F8 on a helical enzyme: problems in heavy- and light-chain binding

F8 is a large, flat aromatic residue on the helical surface of this target, the lactose-specific EIIA component of a bacterial sugar-uptake system (PTS), from Vagococcus. Around it lie greasy M5, I11 and I72, the histidines H75 and H79, and an acidic stretch that includes E38, E41, E45 and D46. The binder is an antibody Fv, numbered sequentially along each chain.

Target sequence: MDQQMQAFQIIAKAGDAFSKQMEAISLAGDNQFEKAEELLESAKEDLNAAHQVQTDILTAEAQGTPMETTPIIVHAQDHLTKAMMGDFFVREQIKLYKRIEKLENK

Starting heavy and light chains: VH: QVQLQQSGAELVRPGTSVKVSCKASGYIFTFYRMEWIKQRPGQGLEWIGVIIPEEDLMNYNEKFRVKATLTADKSSSTAYMQLSSLTSDDSAVYFCARGSQEYWGQGTLVTVSA VL: DIVMTQAAPSVPVTPGESVSISCRSSKSLQQKNVKPQLFWFLQRPGQSPQVLIYRADTKASGVPDRFSGSGSGTAFTLRISRVEAEDVGVYYCMQDLEVPITFGSGTRLEIK

Backbone model:
Amino acid sequence: MDQQMQAFQIIAKAGDAFSKQMEAISLAGDNQFEKAEELLESAKEDLNAAHQVQTDILTAEAQGTPMETTPIIVHAQDHLTKAMMGDFFVREQIKLYKRIEKLENK
Amino acid sequence: QVQLQQSGAELVRPGTSVKVSCKASGYIFTFYRMEWIKQRPGQGLEWIGVIIPEEDLMNYNEKFRVKATLTADKSSSTAYMQLSSLTSDDSAVYFCARGSQEYWGQGTLVTVSA
Amino acid sequence: DIVMTQAAPSVPVTPGESVSISCRSSKSLQQKNVKPQLFWFLQRPGQSPQVLIYRADTKASGVPDRFSGSGSGTAFTLRISRVEAEDVGVYYCMQDLEVPITFGSGTRLEIK
Repeated sequence: MDQQMQAFQIIAKAGDAFSKQMEAISLAGDNQFEKAEELLESAKEDLNAAHQVQTDILTAEAQGTPMETTPIIVHAQDHLTKAMMGDFFVREQIKLYKRIEKLENK
Repeated sequence: QVQLQQSGAELVRPGTSVKVSCKASGYIFTFYRMEWIKQRPGQGLEWIGVIIPEEDLMNYNEKFRVKATLTADKSSSTAYMQLSSLTSDDSAVYFCARGSQEYWGQGTLVTVSA
Repeated sequence: DIVMTQAAPSVPVTPGESVSISCRSSKSLQQKNVKPQLFWFLQRPGQSPQVLIYRADTKASGVPDRFSGSGSGTAFTLRISRVEAEDVGVYYCMQDLEVPITFGSGTRLEIK
């Protein structure tokens, strides 16, 4: 399978996920929690799709189809890792914003 | 309030080039990739390619690899598509669309006439 | 390239009736534990396409409940219950599982 196409798909979908995670933080900072949660669910779907491309690569390697390590593949891993960690940290940060809203209101 | 404002219609001669712009507002331009789609009159949609402005990284449909060049200017939040060596087959409406095709520009009509 | 096929180029409908529009892909759009990467768009006359359905079955914001999507693998359906005059236009399916992104040829919804 075309490694450049796989790398591009990871970059695109993980990038979409991370961008939505960053917008969700901004929405949550403005107390728009429902919109922030909707955006995070959409980001999760993008992240799942990106992760599946990586899983397909690992499955092919385990079945004896060697892959070439190229700069674009390495760059794709950076995007995937960033979005995976982003999902966790953004959800925790939203919890903090919800606690701040409660304190501001009473 | 996401808006993609495309440049106006173009009437051009065969063998020349044209550059279509797509100015983004209402979101952080570098957060999303920009895609370009061709629609000839009375026909369907063809994907031309995509640019990821943050990365300055492009991927093209092979059909358009020589025909189209995608660029982006982060400082003006504007994506560009240049079409070269124009022929009558390039007469179409061209759309920009933000990643996942959630938001589309209004389209730019390009007419290639002798 | 993944070929997207919409067998019916047009579908006539009487307002108030229900209609289904079919789309088939040359390759499965289903991945394990991932929703199908299949999308539906409506292009009304003189307008840009607008997204109706994400990932086979998820309505976009602001899309009426009479629109629904279903399907998996290589076969997908857009259903419009109780068609209204504003629903006239061309419906496209699209896949973004693989680049190049590809669209179906479109199905025109026409009022009888």

In the starting model, heavy-chain V50, I52, L57 and N59 pack against F8. Heavy-chain F31 and Y32 lie near S19, and R33 pairs with D16. Heavy-chain E55 hydrogen-bonds to H75 and H79, light-chain R55 pairs with D46, and light-chain D96 pairs with K13. All structures and all shifts in affinity described here are computed; none has been measured. Each mutant is compared with the reference, the best design so far, which at first is the starting design.

What happens with light-chain D to E at position 96, in the third loop, where D96 forms a salt bridge with K13 and backbone hydrogen bonds to Q9 and K13?

Result: The replacement is expected to leave affinity about the same, so the reference stays. E96 keeps the salt bridge with K13 but loses both backbone hydrogen bonds. The retained negative charge probably accounts for the small effect.

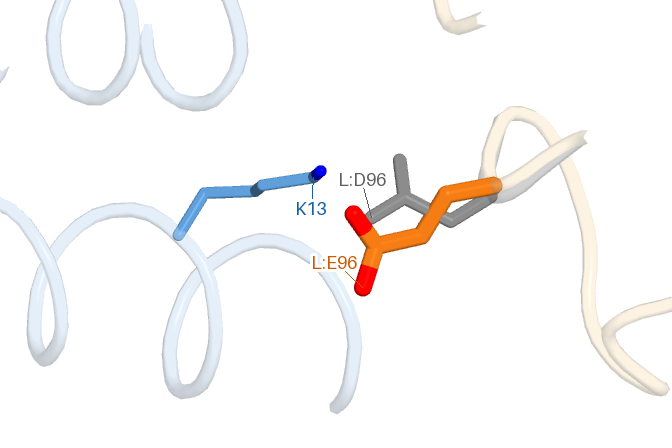
Light-chain D to E at position 96 beside target K13, with the old side chain gray, the new one orange and the target blue. Here and below, any dashes link polar atoms that lie close in one sampled model; some don't hold up in repeat predictions, and the text doesn't count them.

Now combine three replacements: heavy-chain S to F at position 100, light-chain D to L at position 96, and light-chain V to T at position 99. S100 only grazes D16, D96 pairs with K13, and V99 packs on M5. How does the mutant fare?

Result: It is expected to reduce affinity greatly, and the reference is kept. The model no longer places these three residues reliably, so their new contacts cannot be read. Losing the negative charge opposite K13 is a likely contributor, but the three changes cannot be separated.

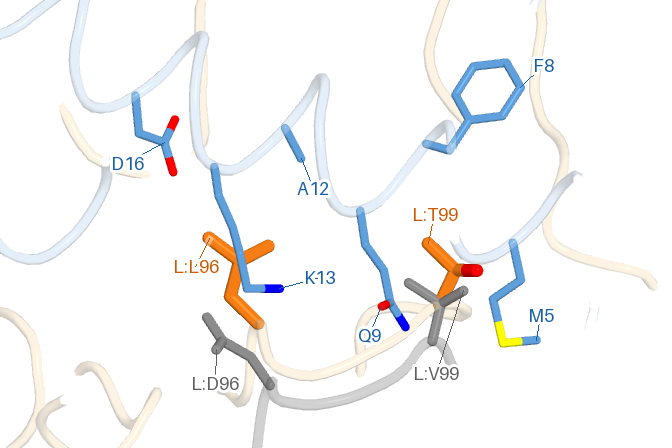
Light-chain D to L at position 96 and V to T at position 99, with target M5, F8, Q9, A12, K13 and D16.

Light-chain K32, in the first loop, lies at the edge of the interface, just reaching Q52. What does K to E at position 32 do?

Result: Affinity is expected to hold steady, and the reference does not change. E32 makes the same faint contact with Q52. Reversing the charge probably matters little because the residue has no charged partner here.

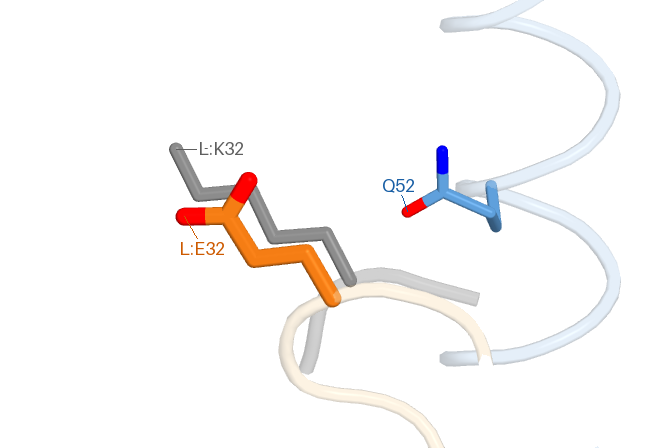
Light-chain K to E at position 32, with target Q52.

Heavy-chain N59, in the second loop, packs on F8. Does N to V at position 59, a polar side chain exchanged for a greasy one, change the outcome?

Result: No clear change in affinity is expected; the reference remains. V59 still packs on F8 and adds M5. Elsewhere, Y32 loses its hydrogen bond to E23 and L57 its packing on F8. Gains and losses may offset each other, though the contacts do not prove it.

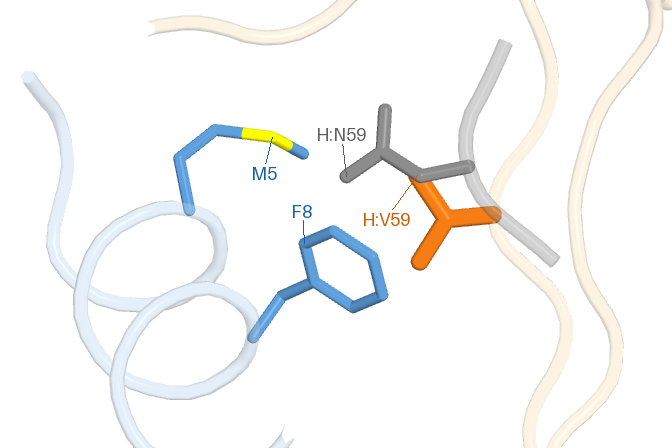
Heavy-chain N to V at position 59, with target M5 and F8.

The next mutant carries heavy-chain F to L at position 31, heavy-chain R to K at position 33, and light-chain P to Q at position 100. F31 packs on S19 and M22, R33 packs on A12 and pairs with D16, and P100 has no steady contact. What is the combined effect?

Result: This mutant is expected to enhance affinity, and it becomes the reference. L31 now packs on F18 and keeps its backbone hydrogen bond to S19. K33 keeps the salt bridge with D16 but loses the packing on A12, while Q100 only brushes M5. Heavy-chain N59 gains M5, and light-chain V99 gains F8 and Q9. The added greasy packing may help, but no single replacement can be credited.

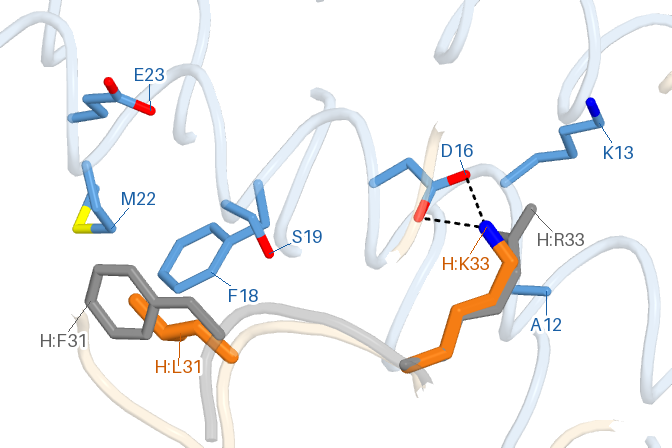
Heavy-chain F to L at position 31 and R to K at position 33, with target A12, K13, D16, F18, S19, M22 and E23.

Three replacements again: heavy-chain L to F at position 57, light-chain K to Y at position 35, and light-chain Q to E at position 37. L57 packs on F8 and I72, K35 packs on E45 and makes a backbone hydrogen bond to it, and Q37 only grazes K13. Is the set an improvement?

Result: The mutant is expected to reduce affinity, so it is set aside. F57 keeps F8 but exchanges I72 for I11. Y35 packs on E38 and loses its contacts with E45. E37 gains a salt bridge with K20 and a hydrogen bond to S42, yet sits near like-charged D46. Removing a positive charge from the acidic stretch, at position 35, is one plausible cost, but the changes came together.

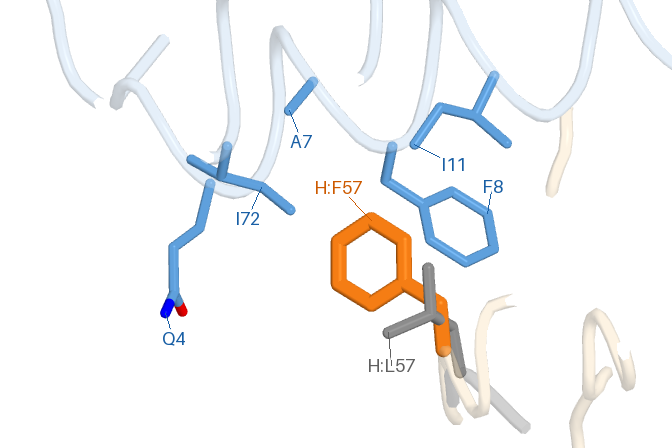
Heavy-chain L to F at position 57, with target Q4, A7, F8, I11 and I72.

Heavy-chain E55, in the second loop, packs on H75 and hydrogen-bonds to both H75 and H79. What if it is shortened, E to D at position 55?

Result: Affinity is expected to stay essentially level, and the reference stands. D55 retains all of these contacts, and heavy-chain R98 gains a salt bridge with E23. The shorter acid apparently does the same job.

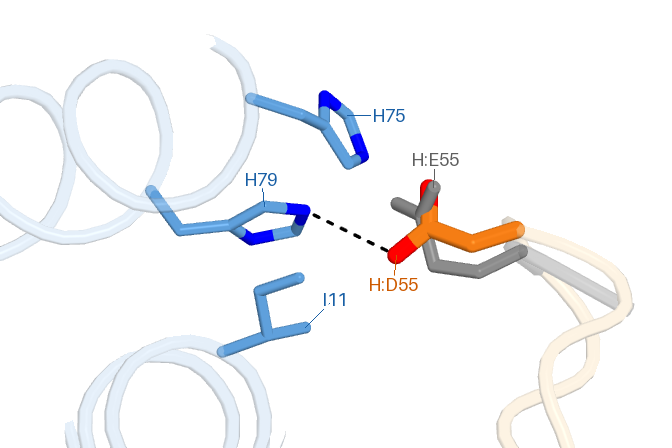
Heavy-chain E to D at position 55, with target I11, H75 and H79.

Heavy-chain Y32, in the first loop, packs on S19 and hydrogen-bonds to E23. Can Y to H at position 32 substitute for it?

Result: Little or no change in affinity is expected, and the reference is unaltered. H32 still packs on S19 but drops the hydrogen bond to E23. Heavy-chain R98 gains a salt bridge with E23, which may compensate, while L31 loses its backbone hydrogen bond to S19.

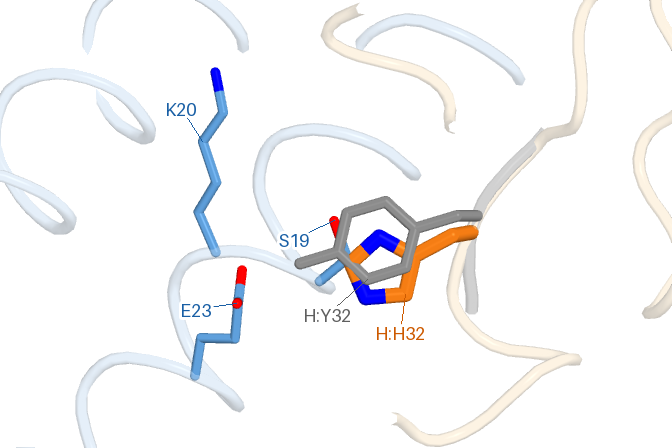
Heavy-chain Y to H at position 32, with target S19, K20 and E23.

Heavy-chain G99, in the third loop, has no steady contact with the target. Does G to S at position 99 give it a useful one?

Result: The replacement is expected to be close to neutral for affinity, so the reference carries on. S99 only skims D16, and light-chain N33 loses a backbone hydrogen bond to N48. So slight a new contact probably adds little.

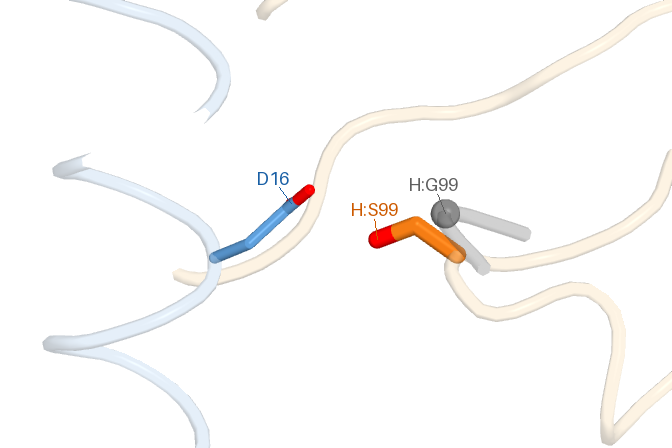
Heavy-chain G to S at position 99, with target D16.

Light-chain V34, in the first loop, packs on N48 and A49, near the acidic stretch. What follows from V to S at position 34?

Result: This single replacement is expected to enhance affinity, and the mutant is the new reference. S34 gives up N48 and A49 and packs on E45 instead. Light-chain R55 gains salt bridges with E38, E41 and E45, while a few contacts elsewhere are lost, including K35's packing on E45. The new charge pairing is the likeliest reason for the gain.

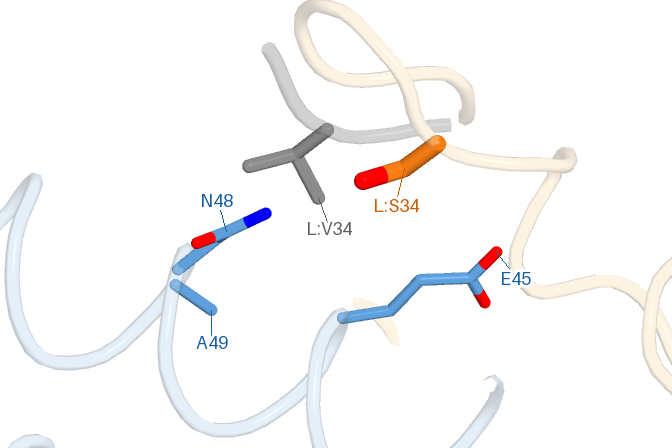
Light-chain V to S at position 34, with target E45, N48 and A49.

In this reference, light-chain K35 keeps only a backbone hydrogen bond to E45. Both lysine and arginine are positively charged, so does K to R at position 35 matter?

Result: It does: the replacement is expected to enhance affinity, and the mutant becomes the reference. R35 forms salt bridges with E38, E41 and E45, packs on E45 and keeps the backbone hydrogen bond. Light-chain R55 gives up E38 and E41 but gains a hydrogen bond to the backbone of S42. Arginine's larger, charge-spreading head probably suits this cluster of acids.

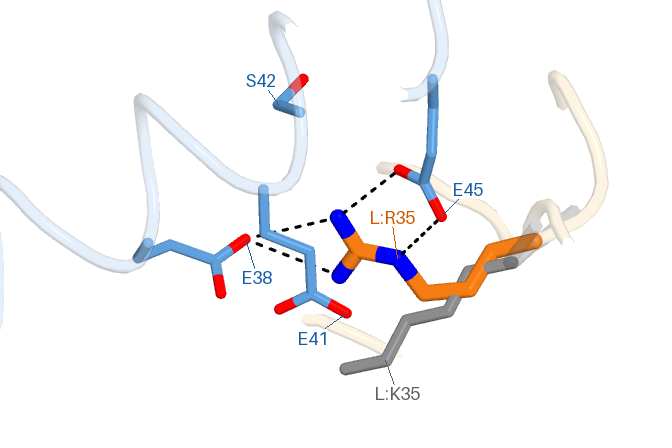
Light-chain K to R at position 35, with target E38, E41, S42 and E45.

Consider heavy-chain L to S at position 31, heavy-chain E to L at position 55, and light-chain Q to Y at position 31, all in one mutant. In the reference, heavy-chain L31 packs on F18 and M22, E55 holds H75 and H79, and light-chain Q31 packs on A49. Which way does affinity go?

Result: Downward: the mutant is expected to reduce affinity, and the reference is retained. S31 loses F18 and M22, keeping only a backbone hydrogen bond to S19. L55 packs on H79 but cannot hydrogen-bond to either histidine. Y31 adds Q52 to its packing on A49. Lost greasy contact at heavy-chain 31 and lost polar contact at 55 are both plausible causes, not separable here.

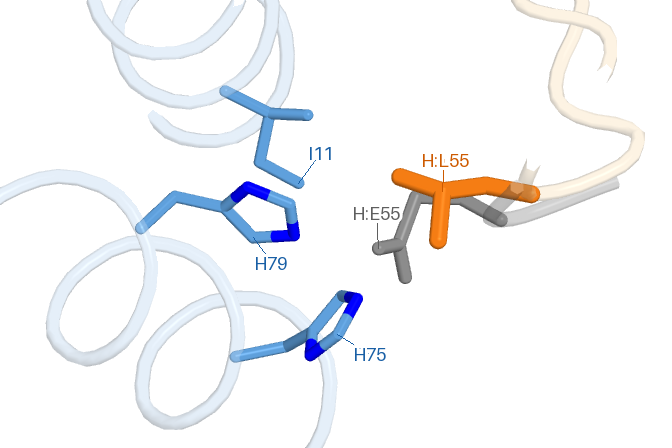
Heavy-chain E to L at position 55, with target I11, H75 and H79.

Heavy-chain E to D at position 55 now returns in the changed reference, where E55 packs on both H75 and H79 as well as hydrogen-bonding to them. Does the new background alter the answer?

Result: Affinity is again expected to be about the same, and the reference stays in place. D55 keeps both hydrogen bonds and loses only the packing on H79. Light-chain D96 gains a salt bridge with K13 as L97 loses its backbone hydrogen bond there. Keeping the acid seems to be what counts.

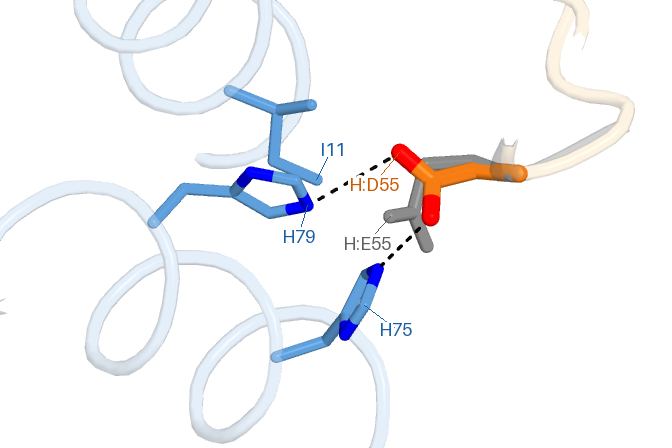
Heavy-chain E to D at position 55 in the later reference, with target I11, H75 and H79.

Heavy-chain M58, in the second loop, only just meets F8. What does M to T at position 58 change?

Result: Almost nothing: affinity is expected to be unchanged, and the reference holds. T58 makes the same marginal contact with F8, so the side chain probably contributes little either way.

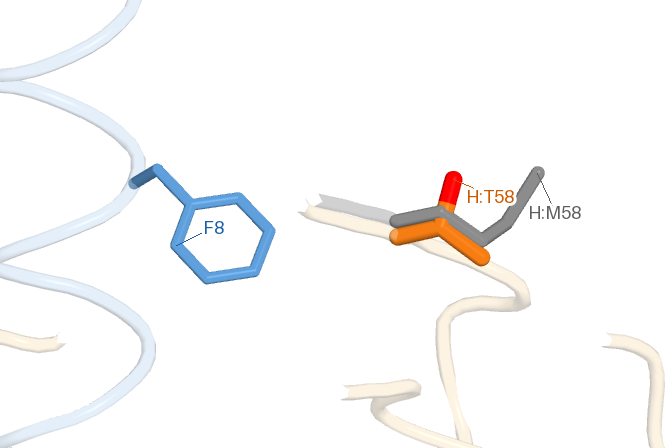
Heavy-chain M to T at position 58, with target F8.

Heavy-chain Y32 still packs on S19 and hydrogen-bonds to E23. What if the ring is removed altogether, Y to T at position 32?

Result: The replacement is expected to reduce affinity, leaving the reference as it was. T32 packs on S19 and hydrogen-bonds to D16, but loses E23. Light-chain R35 also loses its salt bridge with E38. Loss of the aromatic ring is a reasonable explanation, since histidine, which has one, was tolerated in an earlier reference.

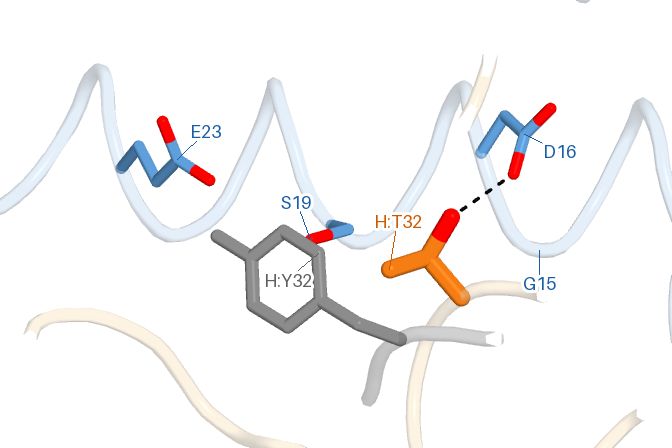
Heavy-chain Y to T at position 32, with target G15, D16, S19 and E23.

Heavy-chain L31 packs on F18 and M22. How does L to D at position 31, made alone, behave?

Result: It is expected to reduce affinity, and the reference is not replaced. D31 gains a backbone hydrogen bond to S19 but loses the packing on F18 and M22. A charged side chain is probably a poor match for these greasy neighbors.

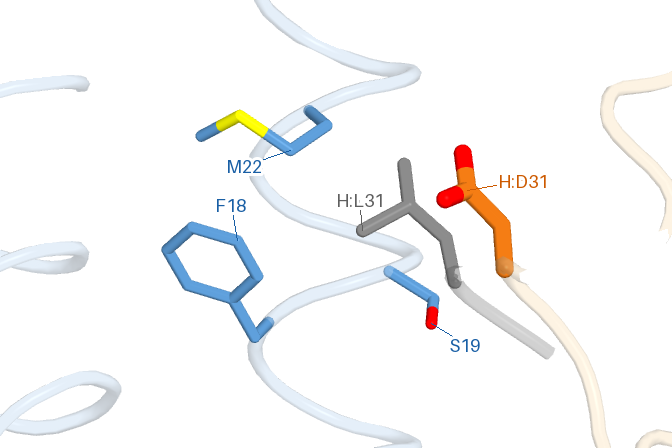
Heavy-chain L to D at position 31, with target F18, S19 and M22.

Finally, join heavy-chain V to L at position 50, light-chain Q to L at position 37, and light-chain V to A at position 99. V50 packs on F8; Q37 grazes K13 and D46; V99 packs on F8 and Q9 and makes a backbone hydrogen bond to Q9. What is the result?

Result: The mutant is expected to reduce affinity greatly, so the reference survives. L50 still packs on F8. L37 grazes D46 and A49 but no longer K13. A99 keeps F8 and the backbone hydrogen bond but loses its packing on Q9. These modest contact changes do not fully explain so large a drop, and its source cannot be assigned.

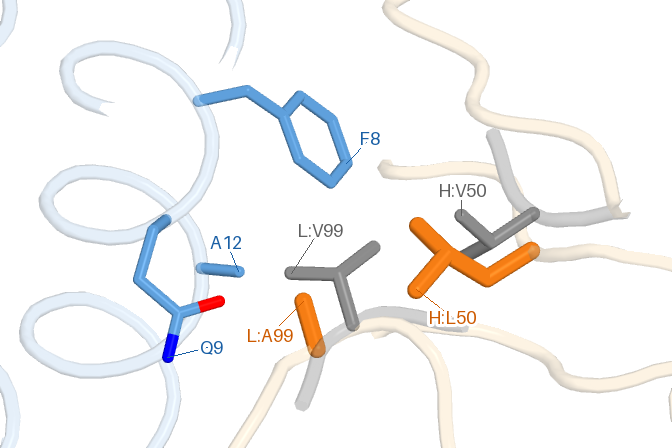
Light-chain V to A at position 99 and heavy-chain V to L at position 50, with target F8, Q9 and A12.

The best design overall is therefore the mutant that added light-chain R35. It carries heavy-chain L31 and K33 and light-chain S34, R35 and Q100, and its predicted affinity is far above that of the starting design.

Final heavy and light chains: VH: QVQLQQSGAELVRPGTSVKVSCKASGYIFTLYKMEWIKQRPGQGLEWIGVIIPEEDLMNYNEKFRVKATLTADKSSSTAYMQLSSLTSDDSAVYFCARGSQEYWGQGTLVTVSA VL: DIVMTQAAPSVPVTPGESVSISCRSSKSLQQKNSRPQLFWFLQRPGQSPQVLIYRADTKASGVPDRFSGSGSGTAFTLRISRVEAEDVGVYYCMQDLEVQITFGSGTRLEIK

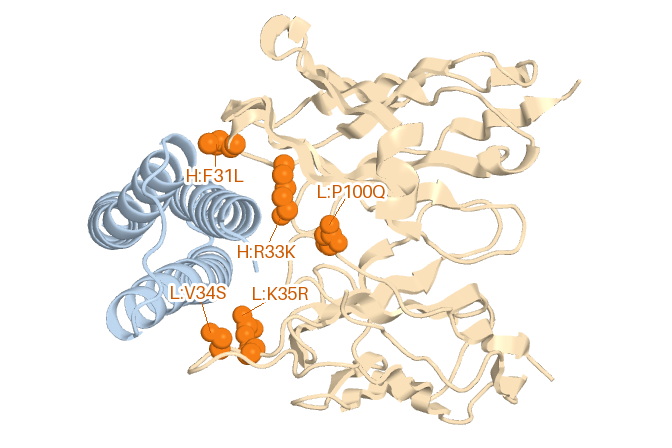
The whole final complex, with the target pale blue, the binder pale orange, and the side chains that differ from the start shown as orange spheres.

What does this target want from a binder? The predictions favor three kinds of match. Around F8, they favor compact greasy side chains: heavy-chain V50, I52 and L57 and light-chain V99 all pack there. Changes at 50, 57 and 99 appear only in weaker combinations, so keeping them is prudent rather than proven. Heavy-chain 59 accepts either asparagine or valine. Near F18 and M22, heavy-chain 31 favors leucine over aspartate, and serine appears only in a weaker combination.

Along E38, E41, E45 and D46, the predictions favor positive charge from the light chain. Arginine at 35 is the clearest case, supported by R55, with a small serine at 34 beside them. Tyrosine at 35 appears only in a weaker combination.

At the remaining polar spots, heavy-chain 55 favors an acid facing H75 and H79, with glutamate and aspartate about equal. Heavy-chain 32 favors an aromatic ring near S19, tyrosine or histidine rather than threonine. Heavy-chain 33 keeps a positive charge opposite D16, though no uncharged residue was tried. Light-chain 96 accepts either acid near K13, while leucine there belongs to a much weaker combination. Light-chain L97 contributes through its backbone and was never varied.

Above all, the predictions advise against placing charge on the greasy patch at heavy-chain 31 or giving up positive charge along the acidic stretch. They also suggest expecting little from positions that only graze the target, such as heavy-chain 58 and 99 and light-chain 32.